Designing a nanobody against a Paraburkholderia helix-turn-helix protein

A glutamate stands out at this binding site, carrying a negative charge beside a patch of leucine, valine and alanine. It belongs to the target, a helix-turn-helix domain-containing protein from Paraburkholderia.

Target sequence: MGIGDRLKEERVRLGYTQPDFAALVGASKSSLIRWEAGTKSPDIAHLAEWSTVGLDVLYVATGTRSQPLESTLTKEEEVLLDNYRHSAPEDQAVVRRTASAVAKPRKRSSAA

Starting nanobody: EVQLVESGGGLVQAGGSLRLSCVASGITIANSPMAWYRQPPGNERDWVATITPSKTSYADSVKGRFTVSRDNAKNTLYLQMNSLEPEDTATYYCWDFRRRIWGQGTLVTVSS

Predicted starting complex, target first:
């Protein structure tokens, strides 16, 4: 299994179509088709861009996974965590305080 | 609720300019790979432009005429469209690669 095959595996695992995956790095669908077929390879810069959406660069390059896939979170939890991580420090503190204030596991939850 | 809302579309004569906006709510788009796509009447959605933290990329048909940018403080993605041609007539959509969500679209009509 070559680099192109592993690139395709990672794209499919991440849930992207070929056109959208190519568009993320500013490439054509035709370029991605060639990269996945193994007739050419993407640049390191392309792999770096895809890493921002969870592509395992080490796996694509070498066949060895860099870390286990993390999937213990719901989609809603992932959005919350992502928004938190991209907030300013003072706003992060507000989010943490809010989460602590509403954390009542005895209360029946009607929300996700 | 997570939403992307496009605006700024309208009717414009060939050679004119428009600036589209995509306001995000419920998520932050800072440092997220984002794109503009367009769907011409009766056709498939085509990639237009991508912005990542490190670069911008454009489809060949719009290079030199369109500029993608964002304002992280306003949580807004922009598309500046200059030298518009009738072939640019389409519904324009904002896309978040990380969350894989679309906006509702804004219609741009370019008259000859």

All structures here are computed, and every verdict on binding is a prediction drawn from the modelled interface, with nothing measured.

At the start, that glutamate, target Glu49, accepts hydrogen bonds from the binder's Thr52 and Ser54 in the CDR2 loop. Binder Pro33, Thr50 and Phe97 gather around target Leu24. Each chain is numbered sequentially, so nanobody positions follow no antibody numbering scheme. Each step edits the baseline, the best design so far.

Step 1. What happens when S54F replaces a small polar side chain in CDR2 with an aromatic ring?

Prediction: The modelled interaction gets stronger. Ser54's hydrogen bond to target Glu49 gives way to ring packing against target Ala48 and Glu49. Binder Lys55 gains a salt bridge to that glutamate, and binder Pro33 and Pro53 meet target Thr52, although binder Ser57 eases off target Gly26. The gains plausibly outweigh the lost bond, and S54F joins the baseline.

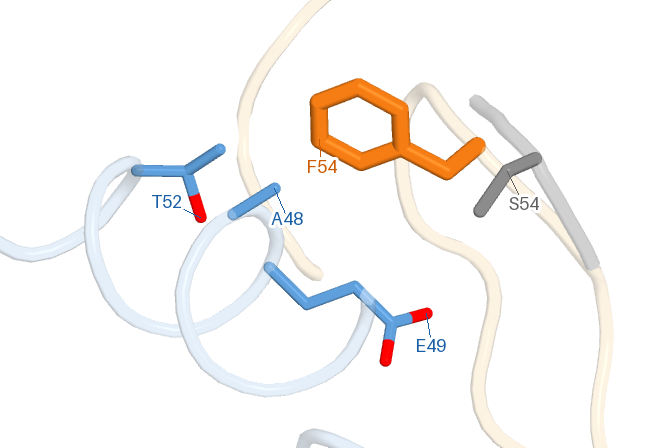
S54F beside target Ala48, Glu49 and Thr52, with the old side chain gray, the new one orange and target residues blue. Only one of the repeated predictions is pictured each time, with dashes for its possible hydrogen bonds; only those that persist from model to model count as bonds in the text.

Step 2. How does the design fare with T50I, which trades a CDR2 threonine for isoleucine?

Prediction: It scores far below the baseline. Thr50 hydrogen-bonds to the backbone of target Ala23 and rests against Leu24. Isoleucine, larger and lacking a hydroxyl, only lies against Ala23. Binder Trp47 also leaves target Gly26, and the Lys55 salt bridge breaks, suggesting that the extra bulk disturbs the surrounding fit. Thr50 stays.

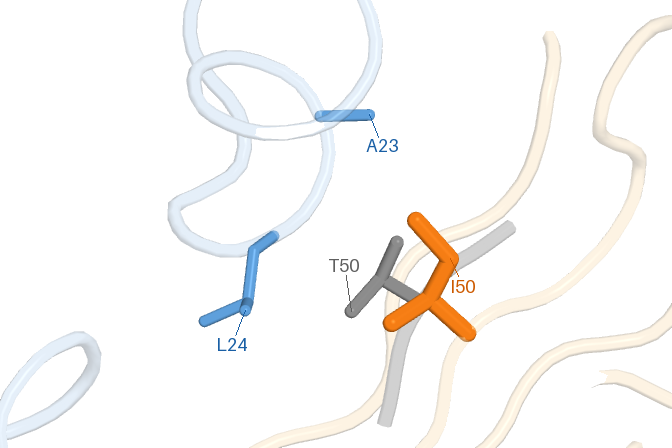
T50I with target Ala23 and Leu24.

Step 3. In CDR3, what follows from F97L, an exchange of one hydrophobic side chain for another?

Prediction: The edit is expected to be very harmful. Phe97 spreads over target Asp20, Ala23 and Leu24 while its backbone hydrogen-bonds to target Tyr16. The leucine variant cannot be placed reliably on the target, so there are no new contacts to compare. The ring may help seat the binder, and it is kept.

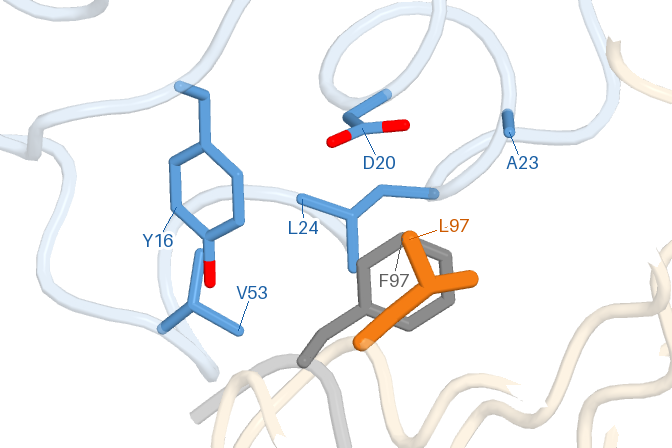
F97L with target Tyr16, Asp20, Ala23, Leu24 and Val53.

Step 4. What does S57D do by adding a negative charge to CDR2?

Prediction: The modelled interaction gets weaker. Ser57 only grazes target Val25 and Gly26. Aspartate settles against Gly26 but brings its charge near target Glu49. Repulsion between the carboxylates is a likely cause, and the edit is dropped.

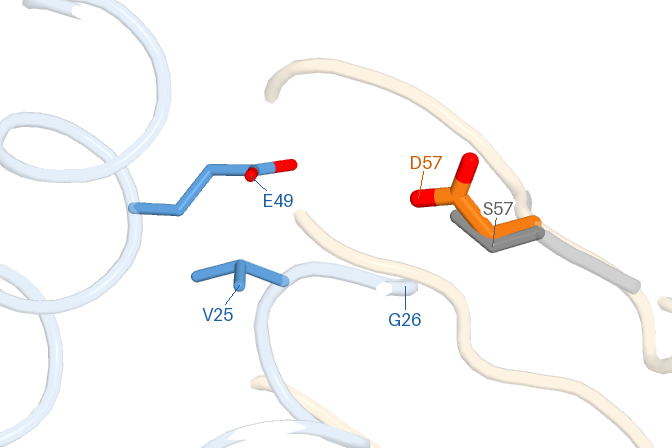
S57D near target Val25, Gly26 and Glu49.

Step 5. How does F97I, which puts a beta-branched side chain into CDR3, compare with the baseline?

Prediction: It scores far lower. No dependable binding arrangement emerges, so the contacts cannot explain the result in detail. Hydrophobicity alone seems unable to replace the broad, flat ring lying on target Ala23 and Leu24. Phe97 remains.

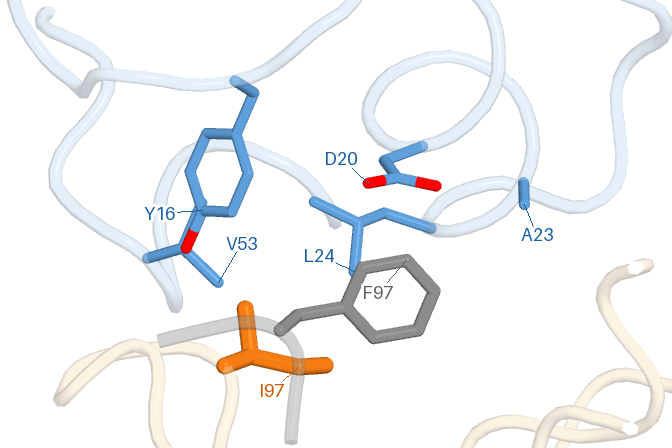
F97I alongside target Tyr16, Asp20, Ala23, Leu24 and Val53.

Step 6. What is the effect of F97P, which constrains the CDR3 backbone with proline?

Prediction: The modelled interaction gets much weaker. Proline preserves the backbone bond to target Tyr16 and touches target Tyr16, Leu24 and Val53, but no longer covers Asp20 or Ala23. Binder Trp95 gains contact with Tyr16, yet binder Pro33 leaves Leu24 and Val53, and binder Thr52 loses its bond to target Glu49. The smaller residue apparently unsettles the other loops, and it is discarded.

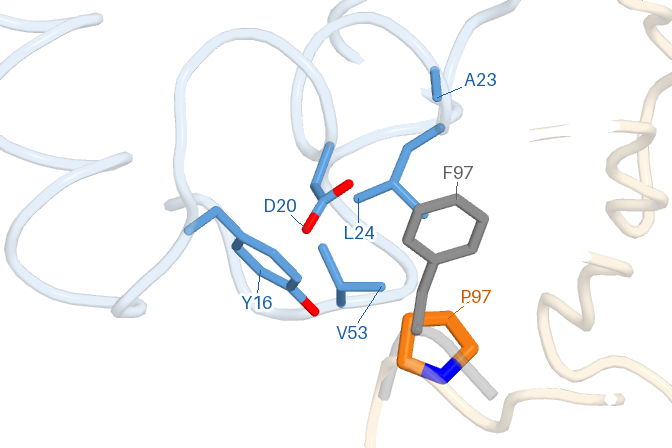
F97P among target Tyr16, Asp20, Ala23, Leu24 and Val53.

Step 7. In CDR1, what comes of N31E, which turns a neutral amide into a longer, acidic side chain?

Prediction: The design scores about level with the baseline. Asn31 merely brushes target Thr52, and glutamate finds no lasting partner. The position probably lies too far toward the rim for this change to matter. Asn31 is retained.

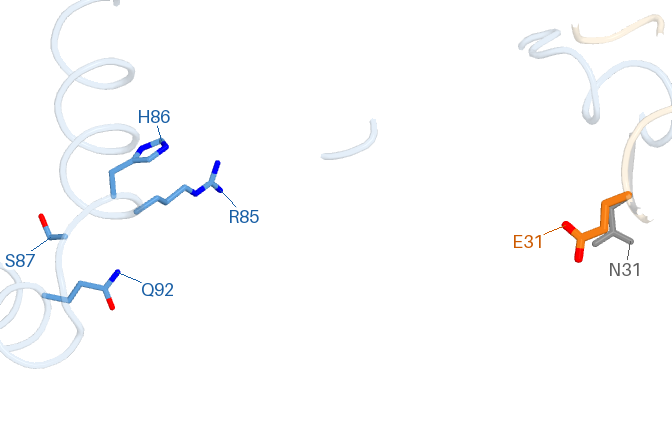
N31E shown with target Arg85, His86, Ser87 and Gln92.

Step 8. What happens when S57Y places a large aromatic side chain in CDR2?

Prediction: The edit is predicted to be helpful. Where serine hardly reaches the target, tyrosine lies across target Val25, Gly26 and Glu49 and hydrogen-bonds to the glutamate. The binder shifts, and its Lys55 gives up a bond to the Val25 backbone and its packing on Glu49. Tyrosine seems to suit this spot because its ring covers the surface while its hydroxyl reaches the carboxylate. S57Y is carried forward.

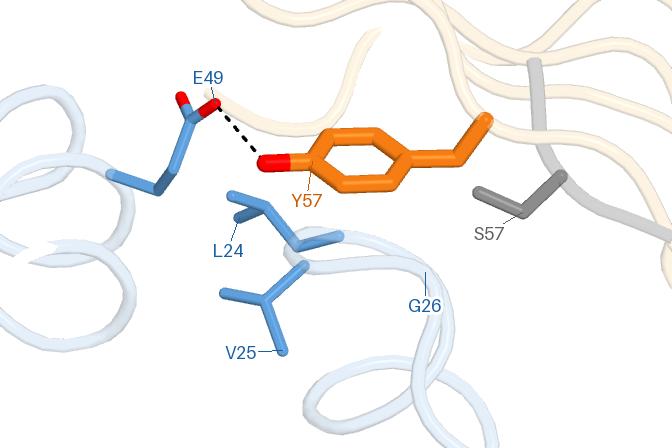
S57Y with target Leu24, Val25, Gly26 and Glu49.

Step 9. How does T52N, which swaps a hydroxyl for an amide in the binder's CDR2, affect the design?

Prediction: It scores above the baseline. Asn52 keeps threonine's packing and hydrogen bonding with target Glu49 and adds a bond to the backbone of target Leu24. Binder Pro53 also gains contact with target Thr52. The amide's longer reach probably helps by bridging the helices that carry Leu24 and Glu49. T52N enters the baseline.

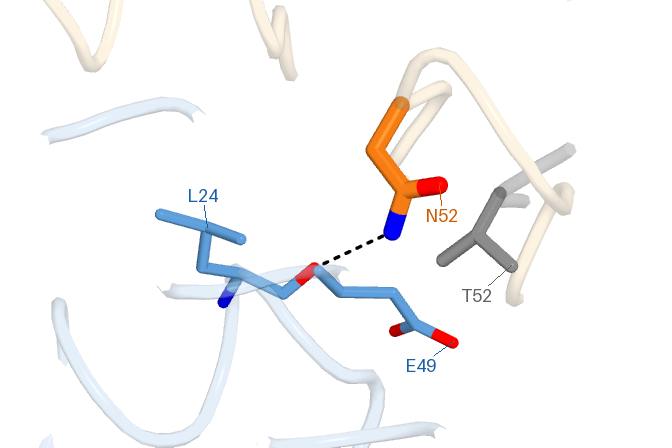
Binder edit T52N with target Leu24 and Glu49.

Step 10. What changes when F54Y adds a hydroxyl to the CDR2 ring introduced earlier?

Prediction: The modelled interaction is essentially unchanged. Tyrosine covers target Ala48 and Glu49 as phenylalanine does, and also touches target Thr52. Its hydroxyl makes no hydrogen bond to the target, so the shared ring probably does the work. The baseline keeps Phe54.

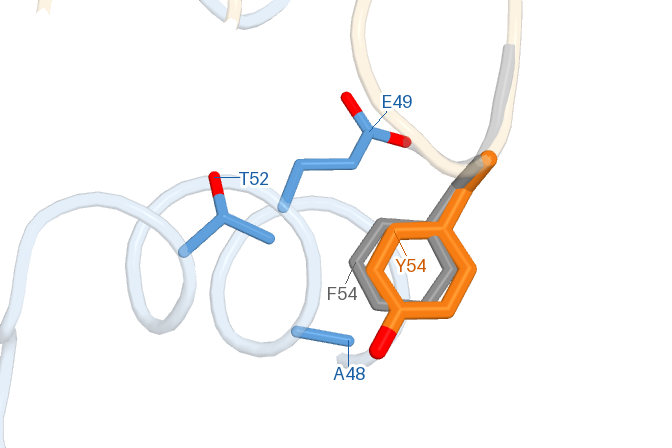
F54Y with target Ala48, Glu49 and Thr52, the old binder laid onto the new pose.

Step 11. What results from P33Q, which replaces a CDR1 proline with flexible, polar glutamine?

Prediction: The edit is predicted to be harmful. Glutamine keeps proline's contacts with target Leu24, Thr52 and Val53 and even adds a hydrogen bond to that threonine. The contacts therefore do not explain the decline, though lost loop rigidity is one possibility. Pro33 stays.

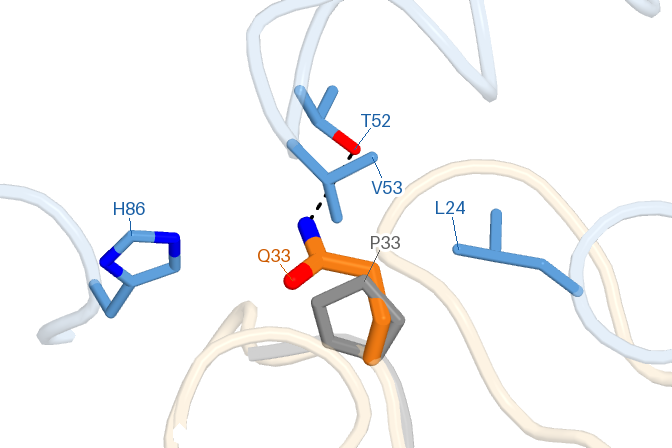
P33Q with target Leu24, Thr52, Val53 and His86, the old binder overlaid on the new pose.

Step 12. With Tyr57 and Asn52 now in the binder, how does F97L fare?

Prediction: It again scores far below the baseline. Leucine holds the backbone bond to target Tyr16 and touches Leu24, but misses Ala23. Target Thr52 loses its contact with binder Pro33 and its backbone bond to binder Arg98, which now leans on target Val53. The remodelled CDR2 apparently cannot make up for the ring, so Phe97 is kept.

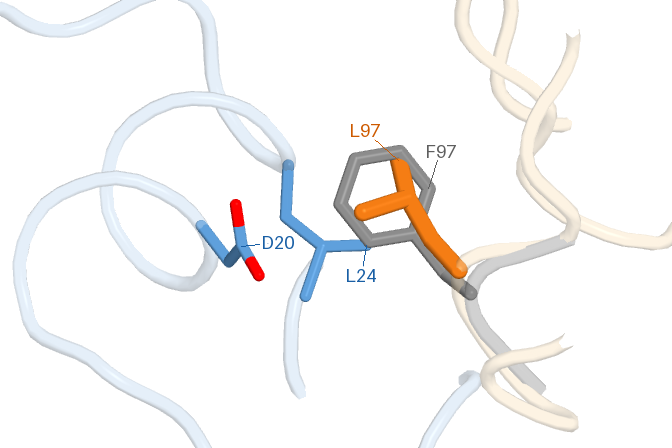
F97L with target Asp20 and Leu24, the old binder superimposed on the new pose.

Step 13. What does P53M do by exchanging a CDR2 proline for methionine?

Prediction: The edit is predicted to be harmless, with no clear gain. Either side chain rests on target Thr52, although with methionine binder Pro33 loses its contact there. The longer chain finds no additional partner, which may explain the level result. Pro53 remains in the baseline.

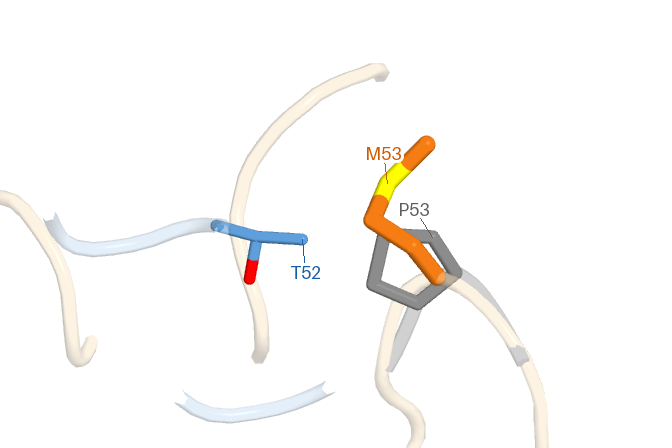
P53M beside target Thr52.

Step 14. How does the design respond to Y57M, which replaces a CDR2 ring with a flexible, sulfur-containing chain?

Prediction: The modelled interaction weakens sharply. Methionine touches only target Gly26, giving up tyrosine's packing on Val25 and Glu49 and its hydrogen bond to the glutamate. Length alone seems a poor substitute for a ring tipped with a donor. The edit is set aside.

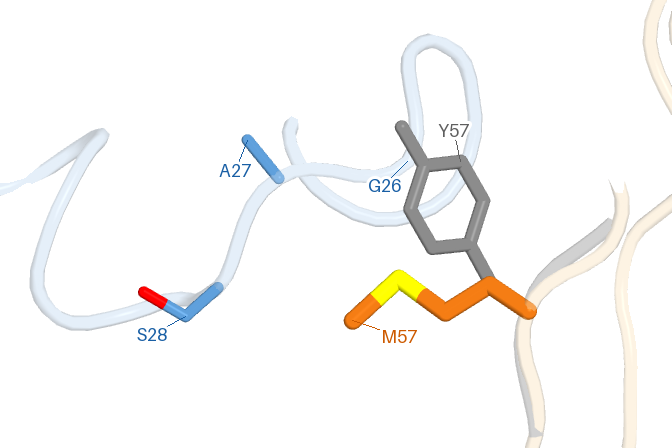
Y57M with target Gly26, Ala27 and Ser28, the old binder laid onto the new pose.

Step 15. What follows when T50H brings an imidazole ring into CDR2?

Prediction: The edit is expected to be very harmful. Histidine keeps threonine's bond to the target Ala23 backbone and its contact with Leu24, and adds a bond to the Leu24 backbone. However, binder Asn52 loses its own bond to that backbone and its packing on target Glu49, while binder Trp47 leaves target Gly26. As with isoleucine, a larger residue appears to crowd its neighbours. Thr50 is retained.

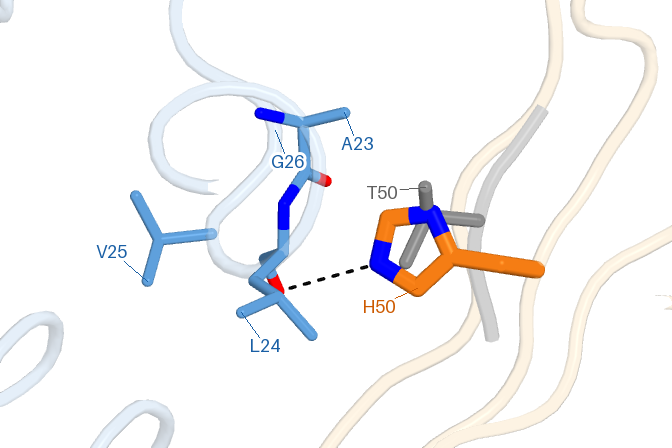
T50H with target Ala23, Leu24, Val25 and Gly26.

Step 16. Where does Y57V, which puts a short, branched side chain into CDR2, leave the design?

Prediction: It scores below the baseline. Valine reaches target Gly26 but loses tyrosine's contacts with Val25 and Glu49. Binder Lys55 steps in, bonding to the Val25 backbone and forming a salt bridge with Glu49, which may explain why the loss is milder than with methionine. Tyr57 stays.

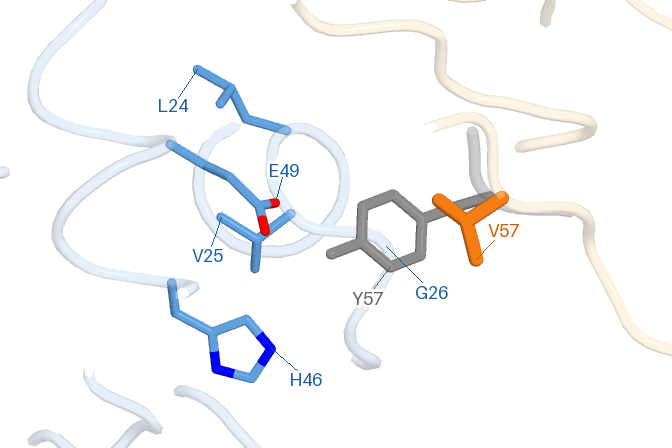
Y57V with target Leu24, Val25, Gly26, His46 and Glu49.

The best design is the baseline reached in step 9, carrying S54F, S57Y and T52N. Its modelled interaction is much stronger than that of the starting nanobody, and its interface is predicted with confidence.

Final nanobody: EVQLVESGGGLVQAGGSLRLSCVASGITIANSPMAWYRQPPGNERDWVATINPFKTYYADSVKGRFTVSRDNAKNTLYLQMNSLEPEDTATYYCWDFRRRIWGQGTLVTVSS

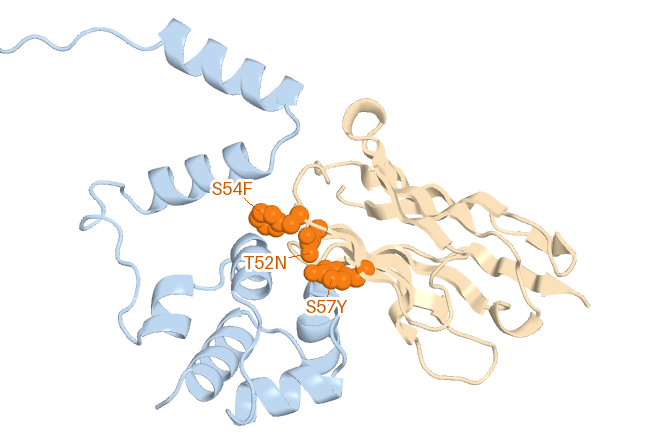
The final complex, with the target pale blue, the binder pale orange and side chains that differ from the start as orange spheres.

The predictions favor a binder that covers target Ala23 and Leu24 and surrounds target Glu49 with rings and hydrogen-bond donors. On the binder, that means phenylalanine at 97, a small hydroxyl-bearing threonine at 50 and proline at 33, together with a bridging asparagine at 52, an aromatic ring at 54 and tyrosine at 57. Binder Tyr37, Trp47, Arg98 and Arg100 also contact the target but are untested, while positions 31 and 53 tolerate the edits tried.

The predictions disfavor aliphatic replacements for the binder's rings at 97 and 57, extra bulk at 50, and a negative charge near target Glu49. An added hydrogen bond is no guarantee of stronger predicted binding, as glutamine at 33 and histidine at 50 show.